# Fitting an antibody to a patch of aromatic rings and acids

A surface that mixes aromatic rings with carboxylates asks two things of a binder. The rings offer nonpolar area to cover, while the acids are costly to strip of water unless they receive a hydrogen bond or an opposite charge in return. That is the problem posed by this site on an NF038120 family PEP-CTERM protein from an unclassified Massilia.

The target sequence, which may be one domain of the protein: MIRKVMMAVTAALLTNSAVATTIDFESNDGLWSWNDSFVEDGFRITHSSISEFGFYLVDNPADHLGMCNPGCPSNGTTAFYGFNESSITFNLINNGLFSFTSLDVAKAFIGDGKPVTLTLTAMGLNGLITDTIFVEESLAESFSNFNFSNFTNISYLTITGGQEFPEFSIDNVVLSPAEVPEPASWATLIAGLGIISSVRRRRLPRGPAR

The starting binder, an antibody Fv: VH: QVQLQQSGPGLVKPSGTLSLTCAVSGASISSYSYWSWVRQSPGRGLEWIGGIYRLGFTYYSPSLKSRVTMSVDQPKNQFSLHLTSVTAADTAVYYCARLGPRRSYWGQGTLVTVSS VL: DIQLTQSPSSLSVSVGDRVTITCRASQAIKKPLAWYQQKPGKAPKLLLYAISNLASGVPSRFSGSGSGTDFTLTISSLQPEDFATYYCQHGFFELFFGGGTKVEIK

Folding the sequences together gives this model.
Amino acid sequence: MIRKVMMAVTAALLTNSAVATTIDFESNDGLWSWNDSFVEDGFRITHSSISEFGFYLVDNPADHLGMCNPGCPSNGTTAFYGFNESSITFNLINNGLFSFTSLDVAKAFIGDGKPVTLTLTAMGLNGLITDTIFVEESLAESFSNFNFSNFTNISYLTITGGQEFPEFSIDNVVLSPAEVPEPASWATLIAGLGIISSVRRRRLPRGPAR
Amino acid sequence: QVQLQQSGPGLVKPSGTLSLTCAVSGASISSYSYWSWVRQSPGRGLEWIGGIYRLGFTYYSPSLKSRVTMSVDQPKNQFSLHLTSVTAADTAVYYCARLGPRRSYWGQGTLVTVSS
Amino acid sequence: DIQLTQSPSSLSVSVGDRVTITCRASQAIKKPLAWYQQKPGKAPKLLLYAISNLASGVPSRFSGSGSGTDFTLTISSLQPEDFATYYCQHGFFELFFGGGTKVEIK
């Protein structure tokens, strides 16, 4: 069924709903693991690290982890906390393409006077896409929002802090599945074009191409 | 396999300094691990003293912070505890440990008695 | 600044008994709650981590549960080798221990 052409009763015809999804880690609050995966909002989220301190999904690491000397970033909600050269990878469970537009970031271990440099790596249609986030130590122990426009039609996104002072926190990762419209029934589409041409020529809406 | 071997005197005079060393084999102290000292006395059970993470982050128990220092001898692959101004309340079995979230490795323990 | 209160402080029990030990935190915690077993003259041994996960080599008769401020260690059918002192522990770098629960033969 062509969703746009059958618009009397069906809404999702040519544009798949590419609704932005915010990974806020709330549905997995309290998870502590190492080299493991979990699922949120249709994304598989995979952690890797060289040691077993791993990652934590908590809203107040000072109260819940006993590790706030030197300092613990908190935004009052559940966030990801990664240790020991952690990397975190996002991919759709169905292995489809998506876009990444923003996240909130904080440096973990506030008090050592050292920044963290996050490396973002994604597989796009034409090869790897790479970018960085430079996060200064903040005395307020707060998260900062970063925006990106170059991570479109990617099959995965990986974020890591590297080797030097690598501990980081992230939250509110905004991802949009690039749901390509299924091929419309060409018979239904042809019938729809016949109706449109007899009334007035109109272009059918099409979802964003990436 | 990670092994921790403790050394140091078992008798310390009041007002003196308690000094213990933990020799590590089977792993490098510079690794991403937490190297700690824990003590145990009959009246107080297990008490964390402090630890060193990644050679640059030192954590001390607030009740002992004014009297404790810890150090690493990286060439010898050893870490040490120094507790100053000791009293009879510091009499305990002292353990060094490599503490992980899913595994822990402990030294054999050293009874240190503070007595005149 | 978290205090852990264990109860009871000691138990007198028989082989085969179900043993329940509780640990109460002065503030809510989420995951880094561990249990240690210690036998006389020996160093503590990690028993459970992250509330309910068994450490390597720990028998399945041991289990852990809880959330918020209240946590429990259970031994479903006590064996002769389980007579020991048990400690709950919170935190990773700043560590907090409970006062211990001695499980001894009746």
């Amino acid at each position: 069924m062509i969703r746009k052409v059958m618009m009397a009763v069906t809404a999702a015809l040519l544009t798949n709903s590419a609704v932005a999804t915010t990974i806020d880690f709330e549905s997995n609050d309290g998870l502590w693991s190492w080299n493991d995966s979990f699922v949120e909002d249709g994304f598989r989220i995979t952690h890797s690290s060289i040691s077993e301190f791993g990652f934590y999904l908590v809203d107040n690491p000072a109260d819940h982890l006993g590790m706030c000397n030197p300092g613990c970033p908190s935004n009052g909600t559940t966030a990801f906390y990664g240790f020991n050269e952690s990397s975190i990878t996002f991919n759709l469970i169905n292995n489809g393409l998506f876009s990444f537009t923003s996240l909130d970031v904080a440096k973990a271990f506030i008090g050592d006077g050292k920044p963290v440099t996050l490396t973002l790596t994604a597989m796009g249609l034409n090869g790897l896409i790479t970018d960085t986030i430079f996060v200064e130590e903040s005395l307020a122990e707060s998260f900062s929002n970063f925006n990106f426009s170059n991570f479109t039609n990617i099959s995965y996104l990986t974020i890591t802090g590297g080797q030097e002072f690598p501990e980081f926190s992230i939250d509110n990762v905004v991802l949009s599945p690039a749901e390509v419209p299924e091929p419309a029934s060409w018979a239904t589409l042809i019938a729809g074009l016949g109706i449109i041409s007899s009334v007035r020529r109109r272009r059918l809406p099409r979802g964003p191409a990436r | 396999q990670v092994q921790l071997q403790q050394s140091g005197p078992g008798l310390v005079k009041p007002s003196g300094t308690l000094s213990l060393t933990c020799a590590v084999s089977g792993a490098s102290i510079s690794s991403y691990s937490y190297w700690s000292w824990v003590r145990q006395s009959p009246g107080r059970g297990l008490e964390w003293i402090g630890g060193i993470y990644r050679l640059g982050f030192t954590y001390y128990s607030p009740s002992l912070k004014s009297r404790v220092t810890m150090s690493v001898d990286q060439p010898k692959n050893q870490f040490s505890l120094h507790l100053t101004s000791v009293t009879a309340a510091d009499t305990a079995v002292y353990y060094c440990a490599r503490l992980g979230p899913r595994r822990s490795y402990w030294g054999q323990g050293t009874l240190v008695t503070v007595s005149s | 600044d978290i205090q852990l209160t264990q109860s009871p402080s000691s138990l007198s029990v028989s082989v085969g008994d179900r043993v329940t030990i509780t640990c109460r935190a002065s503030q809510a915690i989420k995951k880094p709650l561990a249990w240690y077993q210690q036998k006389p003259g020996k160093a503590p041994k990690l028993l459970l981590y992250a509330i309910s996960n068994l450490a390597s080599g720990v028998p399945s008769r041991f289990s852990g549960s809880g959330s918020g401020t209240d946590f429990t260690l259970t031994i479903s059918s006590l064996q002769p080798e389980d007579f020991a002192t048990y400690y709950c522990q919170h935190g990773f770098f700043e560590l907090f221990f409970g006062g211990g629960t001695k499980v001894e033969i009746k």

All structures here, and all verdicts on whether binding rises, falls or holds, are computed rather than measured. H: and L: mark the binder's heavy and light chains, numbered sequentially along each, and residues without a prefix belong to the target. Each mutant is compared with the parent sequence, meaning the best design so far.

At the outset, CDR-H1 and CDR-H2 meet N84, E85, F109 and E167, while CDR-H3 lies against W32, W34, E52 and F53. The light chain shares W32 and F53 and extends to D29, Y56, D59 and H64.

## H:Y53S + H:R103P + L:A28F

For binding to the target, this combination is predicted to be highly detrimental. In the parent, H:Y53 rests on F53 and hydrogen bonds to N84 and E167, H:R103 forms a salt bridge with E52, and L:A28 only grazes D63. The mutant cannot be placed reliably. Serine lacks tyrosine's reach and proline lacks arginine's charge, so either could be responsible.

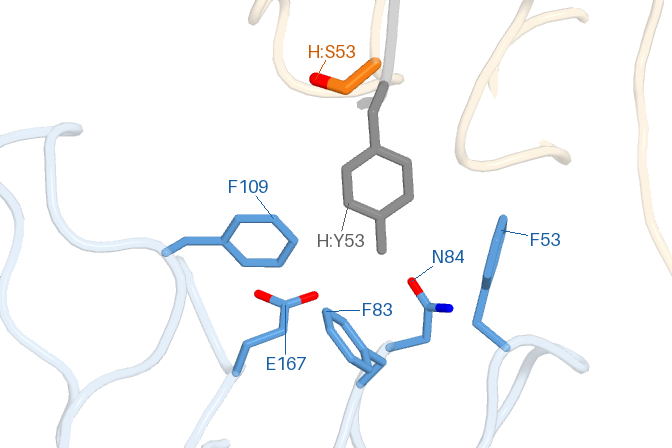
H:Y53S overlaid on the parent pose near F53, N84 and E167, with the old side chain gray, the new one orange and target residues blue. In every panel, a dashed line is a polar contact in that particular model; the text counts only contacts that most of the models share.

## H:G100M + L:K31R + L:F92L

Following these substitutions, the binder is expected to hold the target more tightly. H:G100 in CDR-H3 hardly reaches F53, whereas methionine lies against both E52 and F53. L:R31 stays on W32, as lysine did. L:L92 in CDR-L3 keeps W32 and adds a backbone hydrogen bond with L65, giving up a contact with Y56 that L:P32 picks up.

Flexible aliphatic side chains may fit these rings well, though no single substitution can take the credit. This mutant becomes the parent sequence.

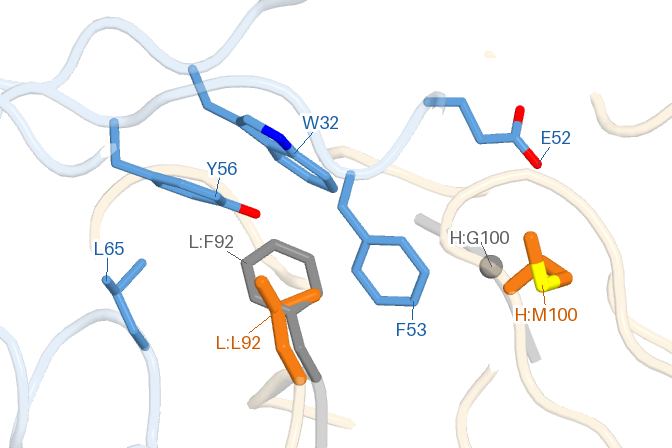
L:F92L and H:G100M among W32, E52, F53, Y56 and L65.

## H:G56D

With the parent as the baseline, H:G56D lowers predicted affinity. Neither residue at this CDR-H2 position makes lasting contact with the target. Elsewhere, H:R54 gains a salt bridge with D112, but H:Y32 loses its contact with I50 and its hydrogen bond to E85. The effect looks indirect, perhaps because the loop needs a backbone shape that glycine adopts more easily. The parent stays.

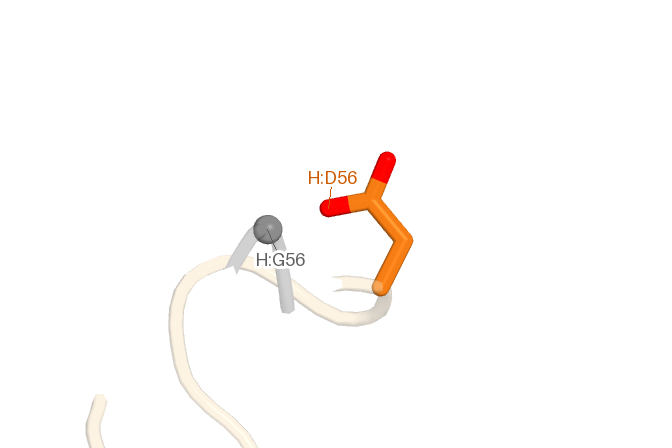
H:G56D, with the old binder overlaid on the new pose and no target residue close enough to draw.

## H:Y59T + L:K30N + L:F93W

Built from the same parent, this mutant is predicted to be much the weaker binder. H:Y59 normally covers M67 and N69, L:K30 pairs with D29 and D59, and L:F93 sits among F53, M67, F83 and F109. No dependable pose emerges after the changes. Shortening the tyrosine, removing the charge and enlarging the ring are all plausible causes, and none is kept.

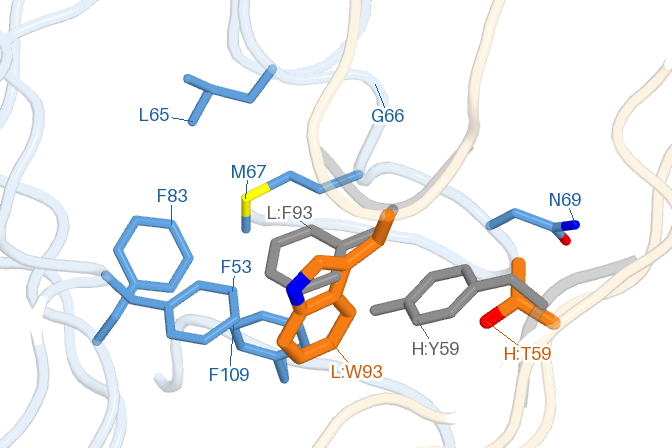
L:F93W and H:Y59T overlaid on the parent pose near F53, M67, N69, F83 and F109.

## H:Y32N + L:I29T + L:R31Y

What this trio does to modelled binding is essentially nothing. H:N32 gives up the tyrosine's contacts with I50 and E85 but hydrogen bonds to N84. L:Y31 keeps W32 and adds M67, while L:T29 remains as peripheral as isoleucine. Gains and losses may be cancelling, and the parent is retained.

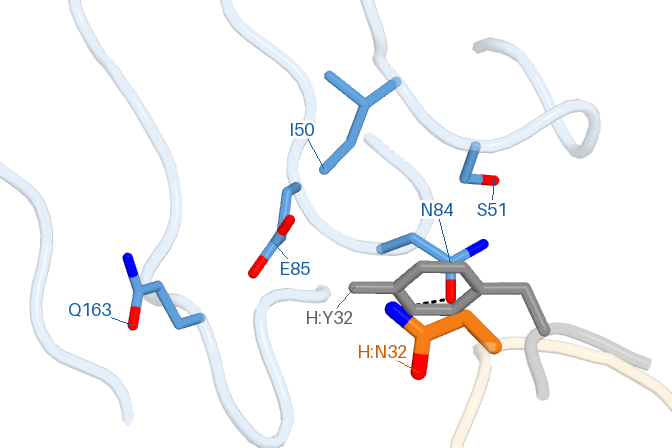
H:Y32N beside I50, N84 and E85.

## L:F93P

It seems from the prediction that L:F93P binds far less strongly than the parent. The phenylalanine reaches from CDR-L3 into the nonpolar cluster of F53, M67, F83 and F109, and with proline the complex has no well-defined arrangement. Proline probably leaves that space unfilled, and it may also distort the loop.

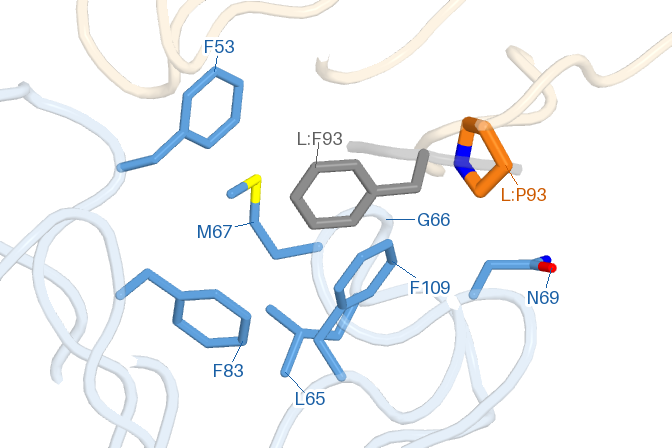
L:F93P near F53, M67, F83 and F109.

## L:L92Y

L:L92Y is computed to be very harmful to binding. Tyrosine still touches W32 and adds M67, but the backbone hydrogen bond with L65 disappears, as does the one between L:E94 and G66. The starting design had phenylalanine here, so a ring can fit. The hydroxyl may be poorly accommodated, disturbing how CDR-L3 meets the target's backbone.

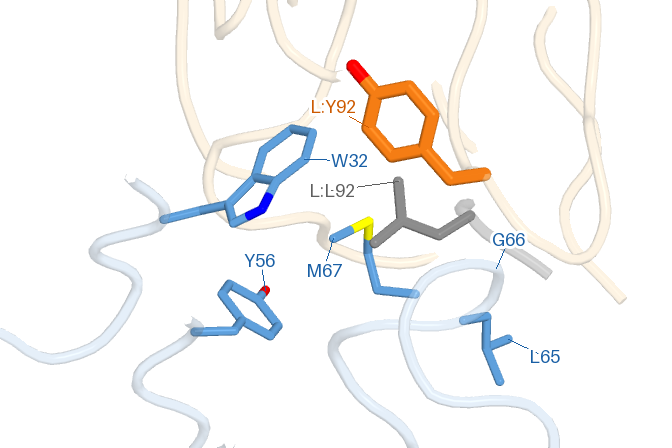
L:L92Y near W32, L65, G66 and M67.

## H:Y53H

After H:Y53H, the binder is expected to grip the target far less tightly. The parent's tyrosine in CDR-H2 lays its ring against F53 and F109 while hydrogen bonding to N84 and E167. The histidine mutant yields no trustworthy pose. Histidine is aromatic and polar too, but probably too short to do both jobs, as serine would be.

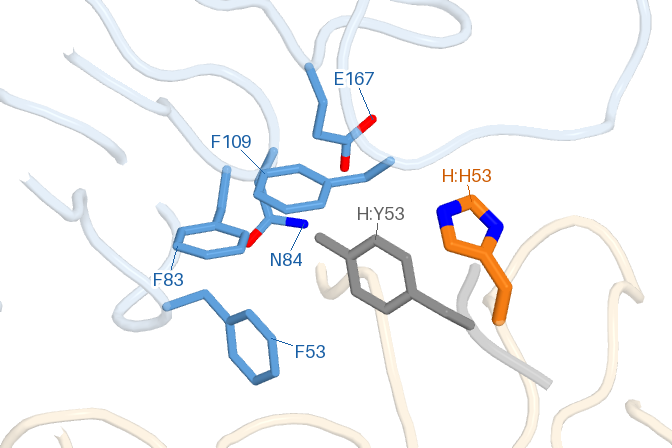
H:Y53H near F53, N84, F109 and E167.

## H:Y34S + H:R54F + H:P101N

Against the parent, these substitutions sharply lower predicted affinity. Before the change, H:Y34 brushes F53, H:R54 touches P166 and pairs with E167, and H:P101 nestles against W32, E52 and F53. Afterwards the binder's position is uncertain. Losing a ring, a charge and a loop-stiffening proline together leaves the cause unresolved.

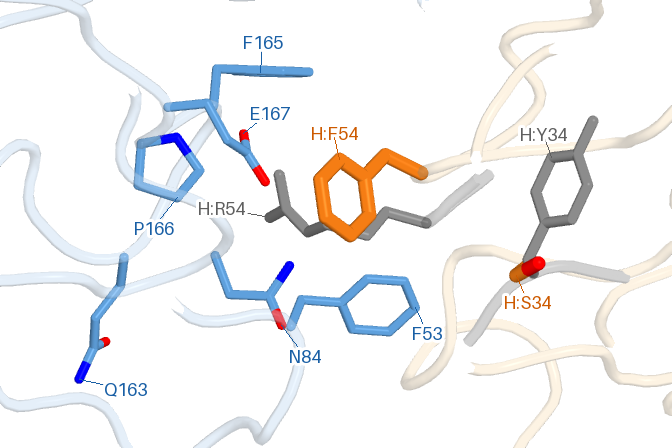
H:R54F and H:Y34S overlaid on the parent pose near F53, P166 and E167.

## H:R102E

This mutant is modelled as a far weaker binder than its parent. Arginine in CDR-H3 lies against W34 and E52. Glutamate keeps W34 and even hydrogen bonds to it, but leaves E52, and H:M100 slips off F53. Repulsion from the acidic E52 is a likely explanation, and the new hydrogen bond apparently cannot offset it.

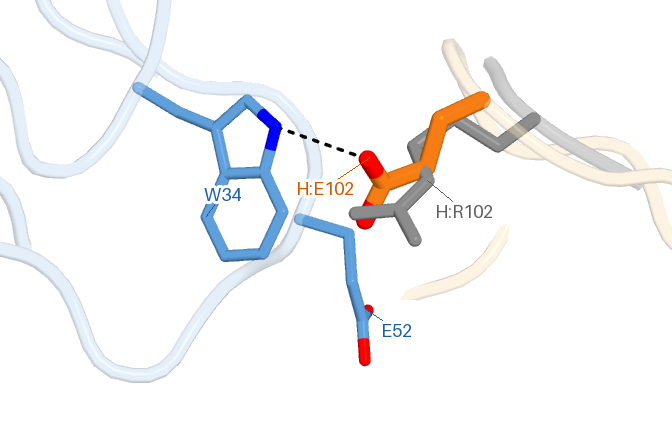
H:R102E beside W34 and E52.

## L:R31K

L:R31K does essentially nothing to predicted binding. Lysine keeps the contact with W32 and adds G30 and a hydrogen bond from its backbone to Y56, with no net benefit. Since this reverses L:K31R, the earlier gain probably comes from H:G100M, L:F92L or both. The parent keeps its arginine.

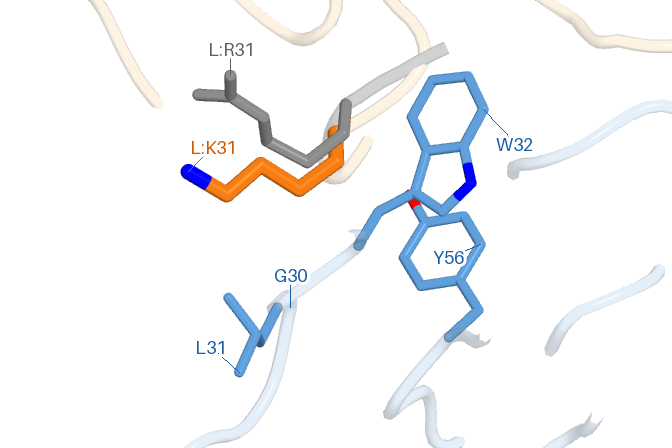
L:R31K near G30, W32 and Y56.

## H:R54N + L:R31H + L:L92W

This mutant appears, in the model, to bind about as strongly as the parent. H:N54 loses the salt bridge with E167 and touches F165, while L:H31 trades W32 for a hydrogen bond to the backbone of G30. L:W92 spreads across W32, F53, M67 and F83, and its backbone now bonds with G66.

That extra packing may compensate for the lost salt bridge. It also suggests that bulk alone does not explain the result with L:Y92. The parent is unchanged.

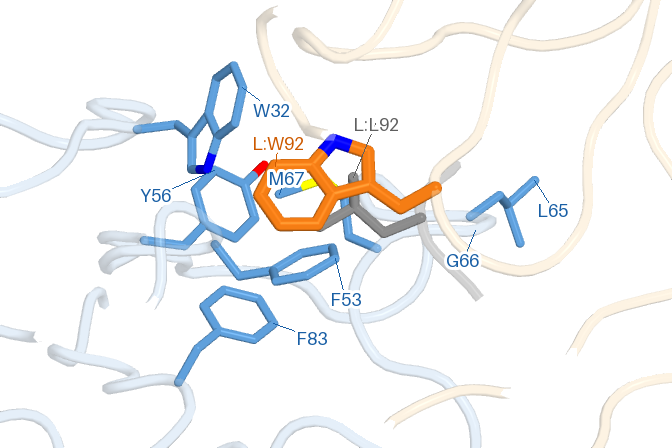
L:L92W among W32, F53, G66, M67 and F83.

## L:P32E

For binding, L:P32E is predicted to be beneficial. Proline in CDR-L1 rests against W32 and Y56, but its side chain cannot hydrogen bond. Glutamate gives up W32, packs against Y56 and H64, and hydrogen bonds to both. Nearby, L:K30 gains contact with V58.

The tyrosine hydroxyl and histidine ring offer donors for a carboxylate, which probably explains why an acid suits this spot on an otherwise acid-rich surface. This mutant becomes the parent sequence.

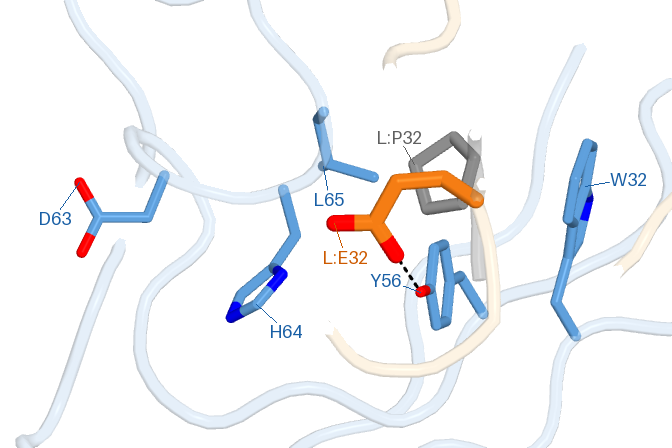
L:P32E near W32, Y56 and H64.

## H:M100F + H:P101M + H:R102S

With this stretch of CDR-H3 rewritten, the binder is expected to hold on less tightly. H:F100 keeps E52 and F53 and adds W32. However, H:M101 leaves E52 and F53 to lie on W32 and S33, and H:S102 makes none of arginine's contacts with W34 and E52. Those losses may outweigh the added ring, whose own effect is unknown. The parent stands.

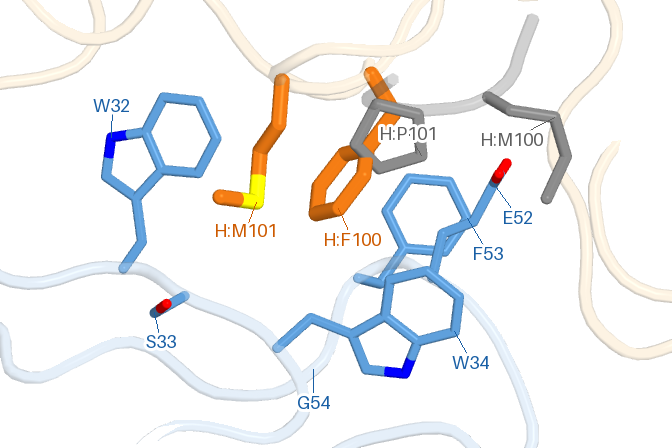
H:P101M and H:M100F near W32, S33, E52 and F53.

## L:R31K with L:E32 in place

Relative to the current parent, L:R31K lowers predicted affinity. Both side chains touch G30 and W32, but the mutant lacks the hydrogen bond from this residue's backbone to Y56, and L:K30 loses G30 and V58. The same substitution was neutral beside L:P32, so arginine may matter specifically for positioning the loop that carries glutamate. It stays.

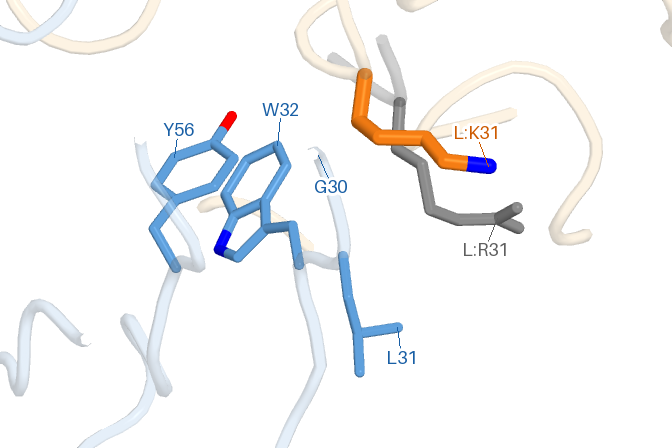
L:R31K beside G30, W32 and Y56.

## H:Y32R + H:S33T + H:Y34F

This CDR-H1 mutant is computed to be a much weaker binder. H:R32 loses the tyrosine's hold on I50, N84 and E85, H:T33 only skims F53 as serine did, and H:F34 drifts out of contact. The whole binder shifts, and H:Y53 loses F53 and its hydrogen bond to N84.

An earlier mutant tolerated asparagine at H:32, so losing that ring is unlikely to be the whole story. Together, these substitutions may disturb the support for CDR-H2.

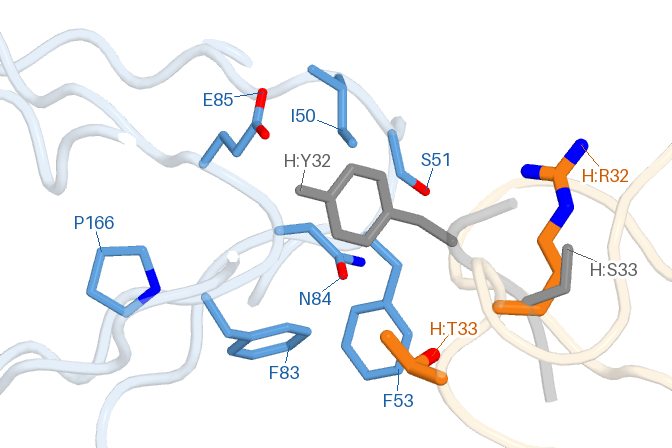
H:Y32R and H:S33T near I50, F53, N84 and E85.

## H:Y34R

H:Y34R greatly reduces modelled binding. Arginine makes fuller contact with F53 than tyrosine does, yet H:Y53 loses F109 and its hydrogen bond to N84, and H:Y32 no longer packs against E85. H:Y34 may serve mainly to brace neighbouring residues, which would fit the poor predictions for the mutants containing serine or phenylalanine here.

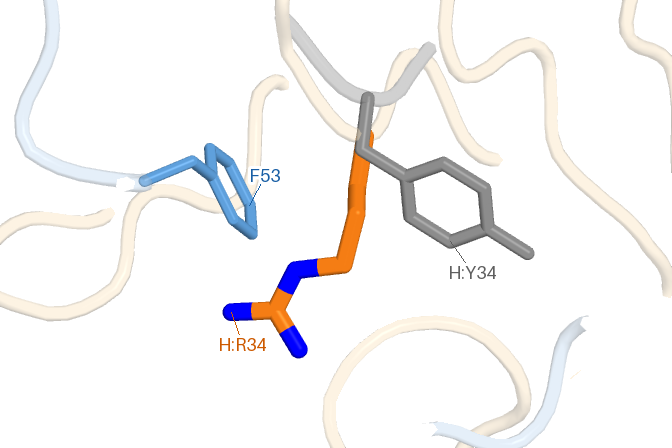
H:Y34R beside F53.

## The resulting design

The best design carries H:G100M + L:K31R + L:P32E + L:F92L. It is predicted to bind far better than the starting antibody, with a confidently modelled interface.

Its sequence: VH: QVQLQQSGPGLVKPSGTLSLTCAVSGASISSYSYWSWVRQSPGRGLEWIGGIYRLGFTYYSPSLKSRVTMSVDQPKNQFSLHLTSVTAADTAVYYCARLMPRRSYWGQGTLVTVSS VL: DIQLTQSPSSLSVSVGDRVTITCRASQAIKRELAWYQQKPGKAPKLLLYAISNLASGVPSRFSGSGSGTDFTLTISSLQPEDFATYYCQHGLFELFFGGGTKVEIK

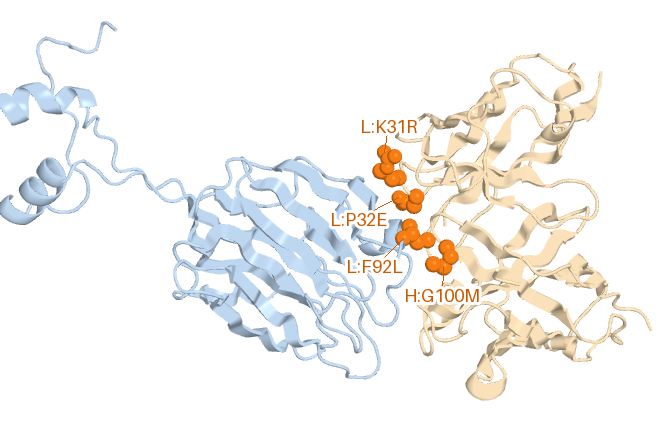
The final complex, with the target pale blue, the binder pale orange and side chains that differ from the start as orange spheres.

## What this target wants from a binder

The predictions favor nonpolar cover for the central rings. L:F93 meets F53, M67 and F83, while H:M100, H:P101 and L:L92 pack around W32 and F53. Tyrosine is favored at H:53, where it can lie on F53 and F109 and still hydrogen bond to N84.

Around that core, they favor charges matched to their immediate neighbours: H:R102 by W34 and E52, and glutamate at L:32 for Y56 and H64, with arginine beside it at L:31. L:K30 pairs with D29 and D59, though it is never changed alone. H:R54 pairs with E167 and H:Y32 bonds to E85, but each can give way to asparagine in combination with other substitutions.

The substitutions predicted to hurt on their own, and so best avoided, are L:F93P, L:L92Y, H:Y53H, H:R102E, H:Y34R, H:G56D and, once L:E32 is present, L:R31K. H:Y34 and H:G56 are worth keeping despite making little or no contact, probably because they hold the contacting loops in shape.